# Antibody Fv contacts with a universal stress protein

A tyrosine on a β-strand, with charged helical residues to either side, marks the site considered here on a universal stress protein from Candidatus Methanomethylicaceae. All structures and binding outcomes below are computed, and none comes from an experiment.

Target sequence: MKLDKENRIVVAVDLSPISELVMEEASMIAKSLNSDVQIISVISVPGLVVTESDVDRNESRGQEESYVALHKKLVDKYFSDSKLLVETKILYGDPVRKIAEYAEKTNSRMIVLGNRGMGRIQSFLLGSTSEGVIRNSKVSVLVVKK

Starting Fv: VH: QVQLVQSGAEVKKPGESVKVSCKASGYTSDDDEIHWVRQAPGQGLEWMGWINLEVGFTQYNEKFKGRVTITADKSTSTAYMELSSLRSEDTAVYYCARDDYFEYYWGQGTTVTVSS VL: DIQMTQSPSSLSASVGDRVTITCKASQNIYYSLAWYQQKPGKAPKLLISSARRLQSGVPSRFSGSGSGTDFTLTISSLQPEDFATYFCQQTLTHPYTFGQGTKVEIK

Predicted complex (target, then binder):
């Protein structure tokens, strides 16, 4: 039985160049569906993070600030003239798990992400994040290719 | 279904430290954010910092630089906030709040009184 | 840090009145704004997230509007249980700062 999904799409972006293509496709789809948009990024944080030093706190804040700046740029570029509800969120942890769980917990109708991320893989291969999200998500996934 | 239960009221002297606990019941997910917010008597709300339970990642309001430490014990579903070098202006009710991206829950608050 | 400024700091109203509270952010926060209700001696209660998303169990007389830097909480017909202090909070970036609060009192 299909439960009523929120009219919301989750758009997963990172600091790589493909994020512009991801957002271009996501904005067209969201405007066509008149859907809410949640732009998310995942900061991968290995193991236990010690947060007692000013250096660790500054590095974490610097990474967050970079993603905040990216999200602001993307919203301004693709949704500035839109009445759609556009939110941004920065998550911490494993990208595959966080993207899939965020979309499911928010009852979103689909995930939009790129076929590659911050990796150096070329050609038609899927990056580890996009492949993992496809395998593990119960939410429909749209993969944007370069 | 999530209830957050905080430790009891504390009375402290300037220069001491306080550690407030926040225990979640009826919930076990690793992807929650635990936020700490305080409210001085008759004043507004002030965000102090947060912890990501999955990896133990924390961030703090710079106002509290070096005085606040937030930790968690996933095995007991308990988060802790420790505030050191207490001053009289740290007298407040301290709240924990849990954000699981779907629902948002507040603890009942813990009154900390700092007096000489 | 993003400063949040609420207006007015207090107001007096009668049951049935339409009440409007405003919140201004020091920079563009898009839709990343929450509204809370707090009664004396109690924890805050989330009413609205994402500027206009009404939380489950919150009466429909509450509504939120605005984006960018200017936001409004409206209570269309004030009820006796609505006399409380209301706070806005920006949720775009840390620290997640709050407005100073608006106390709604019975006339």
């Amino acid at each position: 039985m299909k439960l009523d999904k929120e009219n919301r799409i989750v758009v997963a972006v990172d600091l790589s160049p493909i994020s512009e293509l991801v957002m271009e496709e996501a904005s067209m789809i969201a405007k066509s569906l008149n859907s809410d948009v949640q732009i998310i990024s995942v900061i991968s944080v290995p193991g236990l993070v010690v947060t007692e030093s000013d250096v660790d706190r500054n590095e974490s804040r610097g990474q967050e600030e970079s993603y905040v700046a990216l999200h602001k740029k993307l919203v301004d570029k693709y949704f500035s003239d839109s009445k759609l509800l556009v939110e941004t969120k920065i998550l911490y942890g494993d990208p595959v798990r966080k993207i899939a769980e965020y979309a499911e917990k928010t009852n979103s109708r689909m995930i939009v992400l790129g076929n590659r991320g911050m990796g150096r893989i070329q050609s038609f291969l899927l990056g580890s994040t996009s492949e993992g999200v496809i395998r593990n998500s119960k939410v429909s996934v749209l993969v944007v290719k370069k | 279904q999530v209830q957050l239960v905080q430790s009891g009221a504390e009375v402290k002297k300037p220069g001491e430290s306080v550690k407030v606990s926040c225990k979640a019941s009826g919930y076990t997910s690793d992807d929650d954010e635990i936020h700490w917010v305080r409210q001085a008597p008759g004043q507004g709300l002030e965000w102090m910092g947060w912890i990501n339970l999955e990896v133990g990642f924390t961030q703090y309001n710079e106002k509290f630089k070096g005085r606040v430490t937030i930790t968690a014990d996933k095995s007991t579903s308990t988060a802790y906030m420790e505030l050191s070098s207490l001053r009289s202006e740290d007298t407040a009710v301290y709240y924990c709040a849990r954000d699981d991206y779907f629902e948002y829950y507040w603890g009942q608050g813990t009154t900390v009184t700092v007096s000489s | 840090d993003i400063q949040m400024t609420q207006s007015p700091s207090s107001l007096s109203a009668s049951v049935g009145d339409r009440v409007t509270i405003t919140c201004k952010a020091s920079q563009n926060i898009y839709y990343s704004l929450a509204w809370y209700q707090q009664k004396p001696g109690k924890a805050p209660k989330l009413l609205i997230s994402s500027a206009r998303r009404l939380q489950s169990g919150v009466p429909s007389r509450f509504s939120g509007s605005g984006s960018g830097t200017d936001f409004t909480l409206t209570i269309s017909s004030l009820q006796p249980e609505d006399f409380a202090t209301y706070f806005c909070q920006q949720t775009l970036t840390h620290p997640y700062t709050f407005g100073q609060g608006t106390k709604v009192e019975i006339k």

Binder residues are labelled HC (heavy chain) or LC (light chain), numbered sequentially along each chain; unlabelled residues belong to the target. Each candidate is built on the running best, initially the starting Fv.

## The central strands and basic patch

The first candidate combines N to W at HC position 52 with Y to N at LC position 31, and is predicted to destabilize the complex severely. Originally, HC N52 grazes Y92 and K98, while LC Y31 rests against L85. The variant has no reliable modelled placement, so its contacts cannot be read. Tryptophan may be too bulky beside Y92, but this pairing cannot separate the replacements.

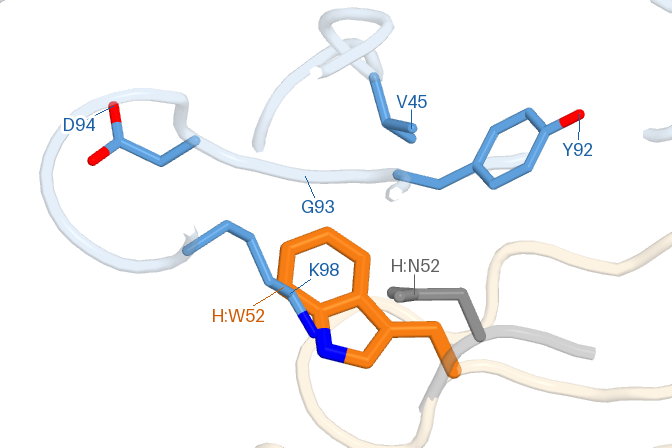
N to W at HC position 52 near Y92 and K98, with the old side chain gray, the new one orange and target residues blue. In every panel, a dashed line is a polar contact in that particular model; a bond that most other predictions lack is treated as absent in the text.

Replacing S with I at HC position 29 seems to leave predicted affinity intact. The serine hydrogen bond to K105 disappears, and isoleucine finds no lasting partner. Elsewhere, HC D31 gains a salt bridge to R97 and HC F102 meets Q38 and T106, while HC Y101 leaves L91. These shifts may offset one another. The serine stays.

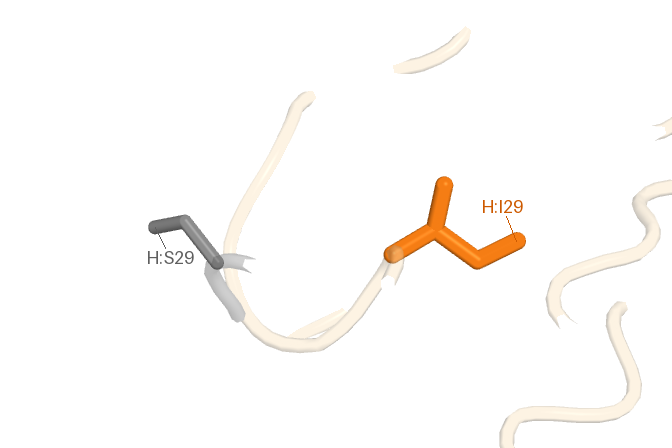
S to I at HC position 29, with the old binder laid onto the new pose and no target residue close enough to draw.

The binder bearing D to E at HC position 30 is predicted to hold the target about as well as the running best. Neither acid engages the target persistently, so the extra methylene presumably has little to act on. The replacement is not retained.

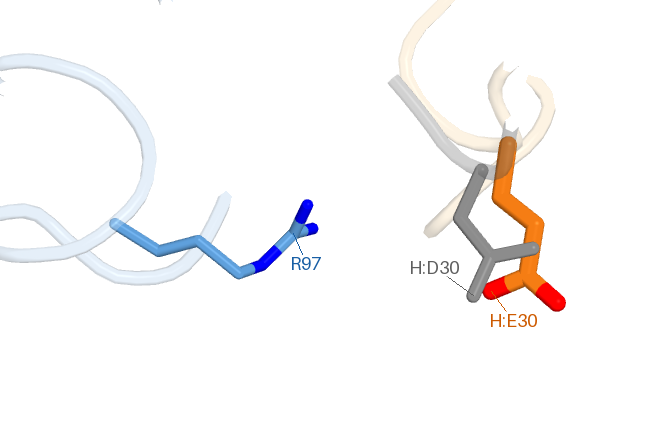
D to E at HC position 30, shown with R97.

## The helical face around E64 and K72

Together, E to Q at HC position 33 and Q to R at HC position 59 make the Fv a better predicted binder. Position 33 gives up its salt bridge to K89. At position 59, a hydrogen bond to E64 becomes a salt bridge, and the arginine also bonds to S60 and lies against R61 despite their like charges. HC D31 gains R97, and HC F102 gains T106. Charge pairing with E64 is a plausible cause, although neither replacement is isolated. Both enter the running best.

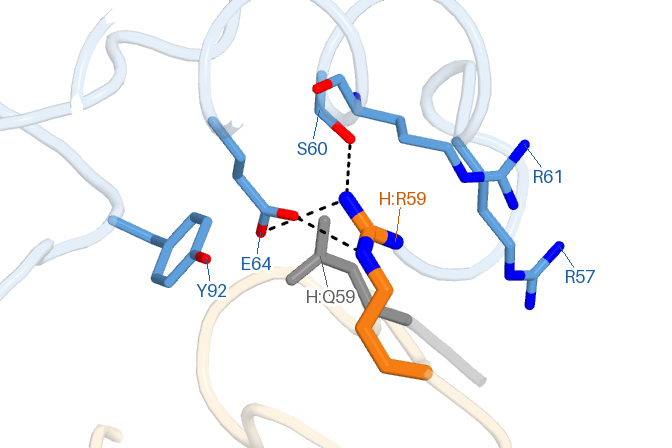
Q to R at HC position 59, shown with S60, R61, E64 and Y92.

With Y to L at LC position 30, one would expect tighter binding than from the running best. Leucine keeps the tyrosine's contacts with K72 and V75 but abandons D76, including a hydrogen bond. LC Q27 and the LC N28 backbone now bond to K72, and LC L92 reaches V68, though HC contacts with K98 and R61 loosen. The smaller hydrophobic side chain may let neighbouring residues settle against the helix. It is carried forward.

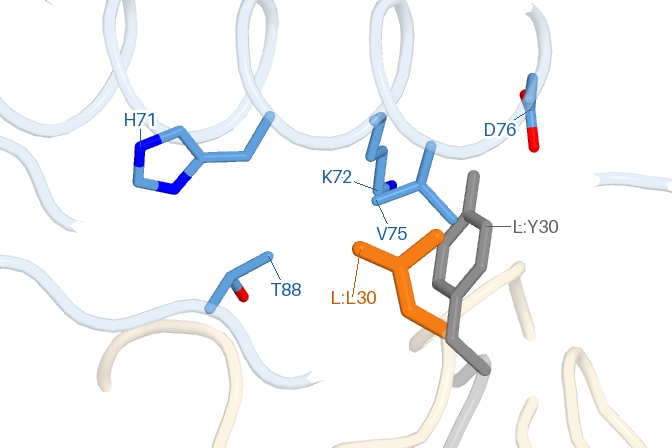
Y to L at LC position 30, shown with K72, V75 and D76.

## The interface edges and aromatic contacts

Pairing T to I at HC position 58 with F to Q at HC position 102 leaves the modelled complex about as stable. Isoleucine loses the threonine hydrogen bond to R57 and only brushes E52. Glutamine gives up the phenylalanine's contact with T106, but stays against K105 and bonds to its backbone. Other contacts shift in both directions, suggesting a roughly even trade. Neither replacement is kept.

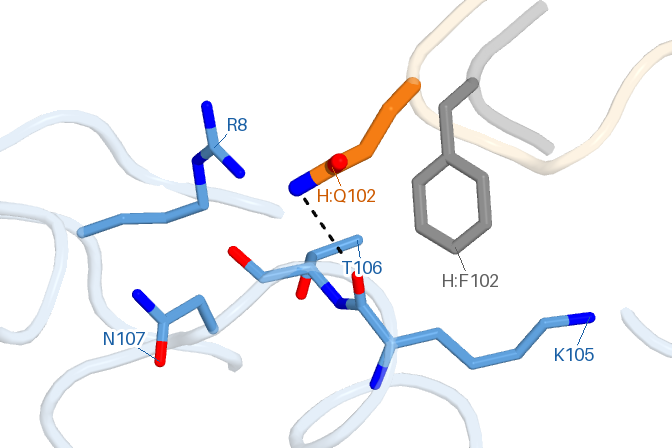
F to Q at HC position 102, shown with R8, K105 and T106.

Combining W to M at HC position 50 with R to H at LC position 53 seems to diminish predicted affinity. Methionine fails to keep the tryptophan's contact with Y92. Histidine, shorter and largely neutral, loses the arginine's salt bridges to D36 and E87 and merely skims L85 and E87. HC F57 also leaves V45 and S60. Either replacement could account for the decline, and both are discarded.

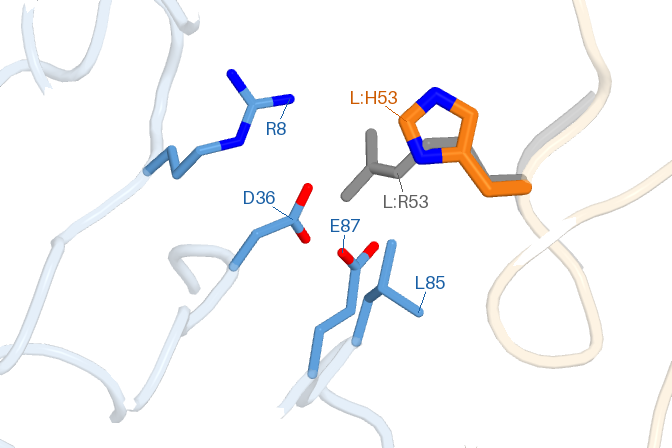
R to H at LC position 53, shown with R8, D36, L85 and E87.

The binder bearing F to L at HC position 102 and L to F at LC position 92 is predicted to hold the target less well. HC L102 retains T106 but not K105, while LC F92 adds K72 to the existing V68 contact. Meanwhile, LC Q27 loses its bond to K72, and HC N52 and HC V55 leave Y92. The new ring may disturb the fit along the helix, though its effect is not isolated. The running best stands.

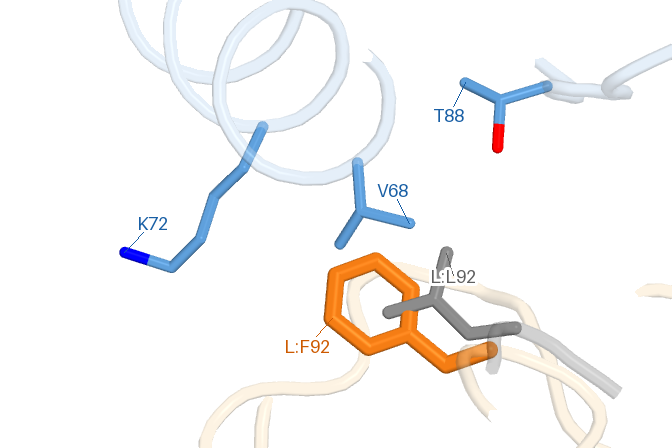
L to F at LC position 92, shown with V68, K72 and T88.

## The surroundings of Y92 and K98

Relative to the running best, F to L at HC position 57 gives an equivalent predicted binder. Phenylalanine touches V45, S60 and Y92; leucine keeps only Y92, while HC R59 regains R61. Hydrophobic cover of Y92 may suffice here. The replacement is not adopted.

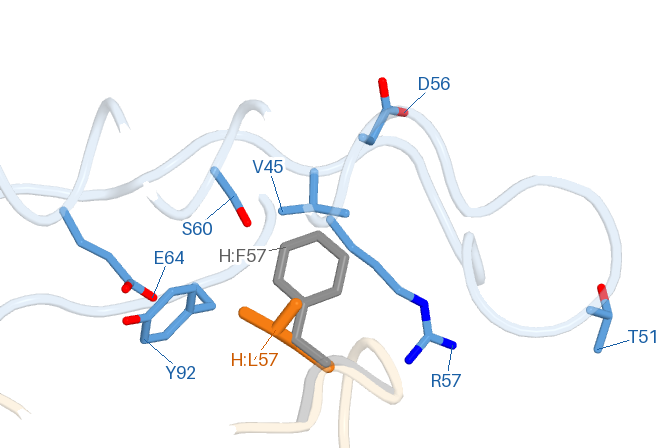
F to L at HC position 57, shown with V45, S60 and Y92.

For D to G at HC position 31 with V to I at HC position 55, one would expect binding about as tight as before. Glycine forfeits salt bridges to R97, K98 and K105, but also removes an acid from beside E101, which may compensate. Isoleucine keeps the valine's contact with Y92 and loses V45. Hydrogen bonds to S60 and K72 lapse elsewhere. Neither replacement is retained.

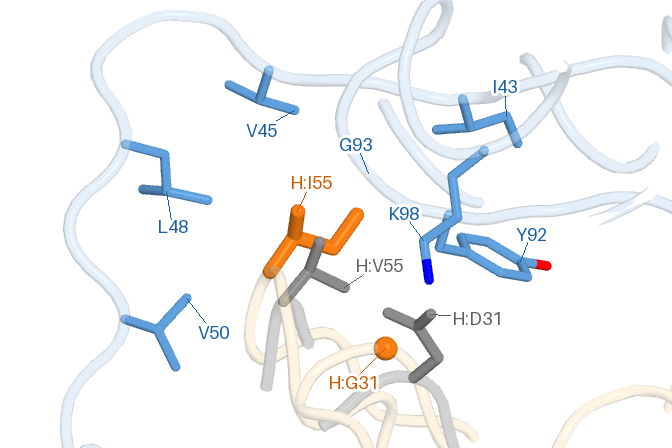
V to I at HC position 55 and D to G at HC position 31, shown with V45, Y92 and K98.

Introducing D to H at HC position 31 and N to F at LC position 28 is predicted to destabilize the complex. Histidine trades the aspartate's salt bridges for a hydrogen bond to K105. Position 28 keeps its backbone bond to K72, while LC Q27 loses its own. The preceding candidate tolerates similar losses, so the contacts do not explain the decline; the added bulk at either position may matter. Both are dropped.

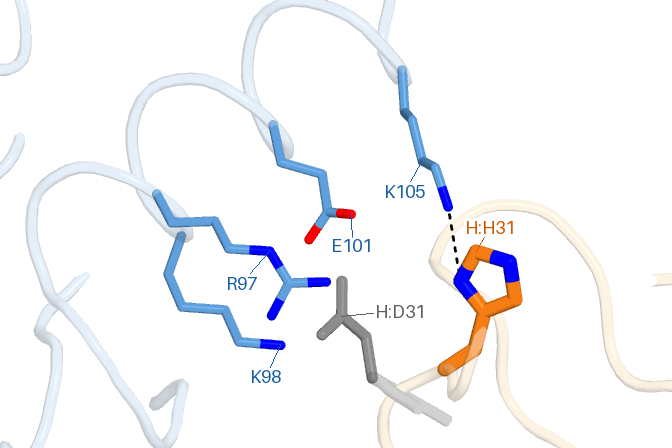
D to H at HC position 31, shown with R97, K98, E101 and K105.

## The strand edge and the E64 region

Combining Y to N at LC position 31 with H to K at LC position 94 seems to enhance predicted affinity. Asparagine exchanges the tyrosine's contacts with L85 and V86 for a hydrogen bond to the V86 backbone. Lysine forms a salt bridge with E64, which histidine only grazes. HC R59 trades its S60 bond for contact with R61. Both replacements are carried forward, with the credit undivided. Since LC N31 is accommodated here, HC W52 becomes the likelier problem in the first candidate, although the backgrounds differ.

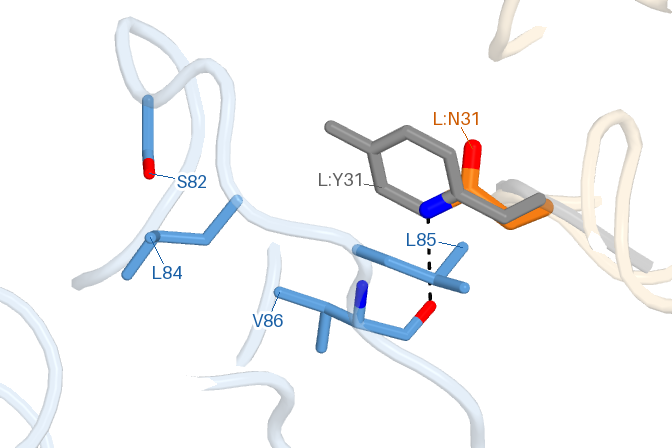
Y to N at LC position 31, shown with L84, L85 and V86.

The binder bearing R to M at LC position 52 and K to D at LC position 94 is predicted to hold the target less well. Methionine preserves the L85 contact but loses the arginine's hydrogen bonds to the K83 and L84 backbone. Aspartate pairs with R61, yet faces E64 with like charge where lysine forms a salt bridge. Several HC contacts with Y92 and K89 also rearrange. Lost backbone bonds and charge repulsion are both plausible costs, and neither replacement is kept.

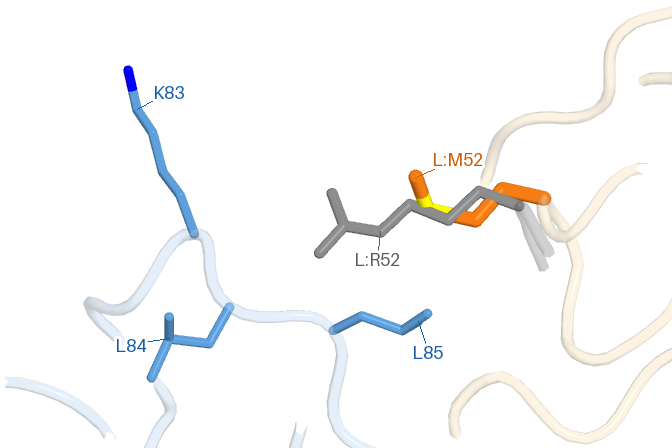
R to M at LC position 52, shown with K83, L84 and L85.

On the updated running best, F to L at HC position 57 gives an equivalent predicted binder. Leucine retains S60 and Y92, and HC V55 picks up the V45 contact it loses. The salt bridge between HC E62 and R61 lapses. The ring again appears dispensable, but with no gain from removing it, phenylalanine remains.

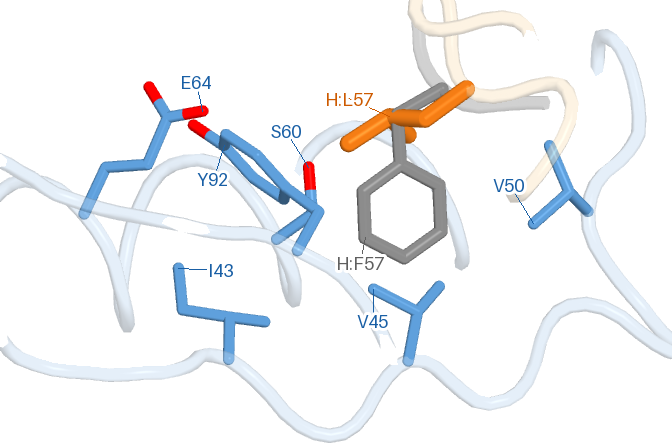
F to L at HC position 57, shown with V45, S60, E64 and Y92.

## The complete interface

The best design carries HC Q33 and R59 with LC L30, N31 and K94. Its modelled interface is confident, and it is predicted to bind far better than the starting Fv.

Final Fv: VH: QVQLVQSGAEVKKPGESVKVSCKASGYTSDDDQIHWVRQAPGQGLEWMGWINLEVGFTRYNEKFKGRVTITADKSTSTAYMELSSLRSEDTAVYYCARDDYFEYYWGQGTTVTVSS VL: DIQMTQSPSSLSASVGDRVTITCKASQNILNSLAWYQQKPGKAPKLLISSARRLQSGVPSRFSGSGSGTDFTLTISSLQPEDFATYFCQQTLTKPYTFGQGTKVEIK

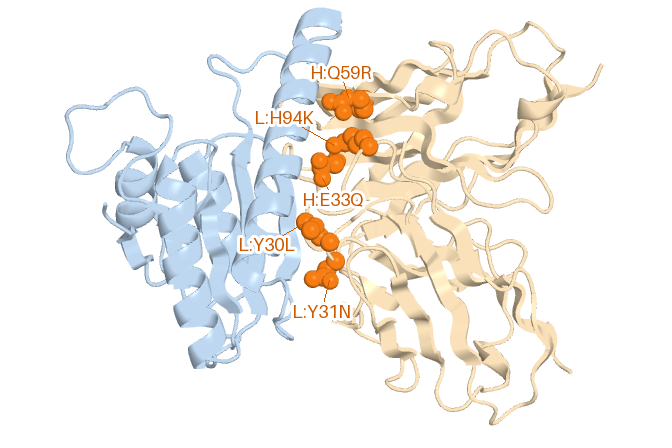
The whole final complex, with the target pale blue, the binder pale orange and side chains differing from the start as orange spheres.

The predictions favor positive side chains at HC 59 and LC 94 facing E64, and a compact hydrophobic residue at LC 30 against K72 and V75. Along the strand edge, they favor LC N31 and R52 bonding to target backbone, with LC R53 pairing with D36 and E87. Y92 is covered by HC W50, N52, V55 and a phenylalanine or leucine at HC 57, while HC Y101 lies along K89 and L91. HC D31 and E54 complement R97 and K98, although the aspartate appears dispensable.

The warnings all come from paired replacements and are therefore tentative. The predictions disfavor large rings at HC 52, LC 28 and LC 92, histidine at HC 31, an acid facing E64, and the loss of HC W50, LC R52 or LC R53.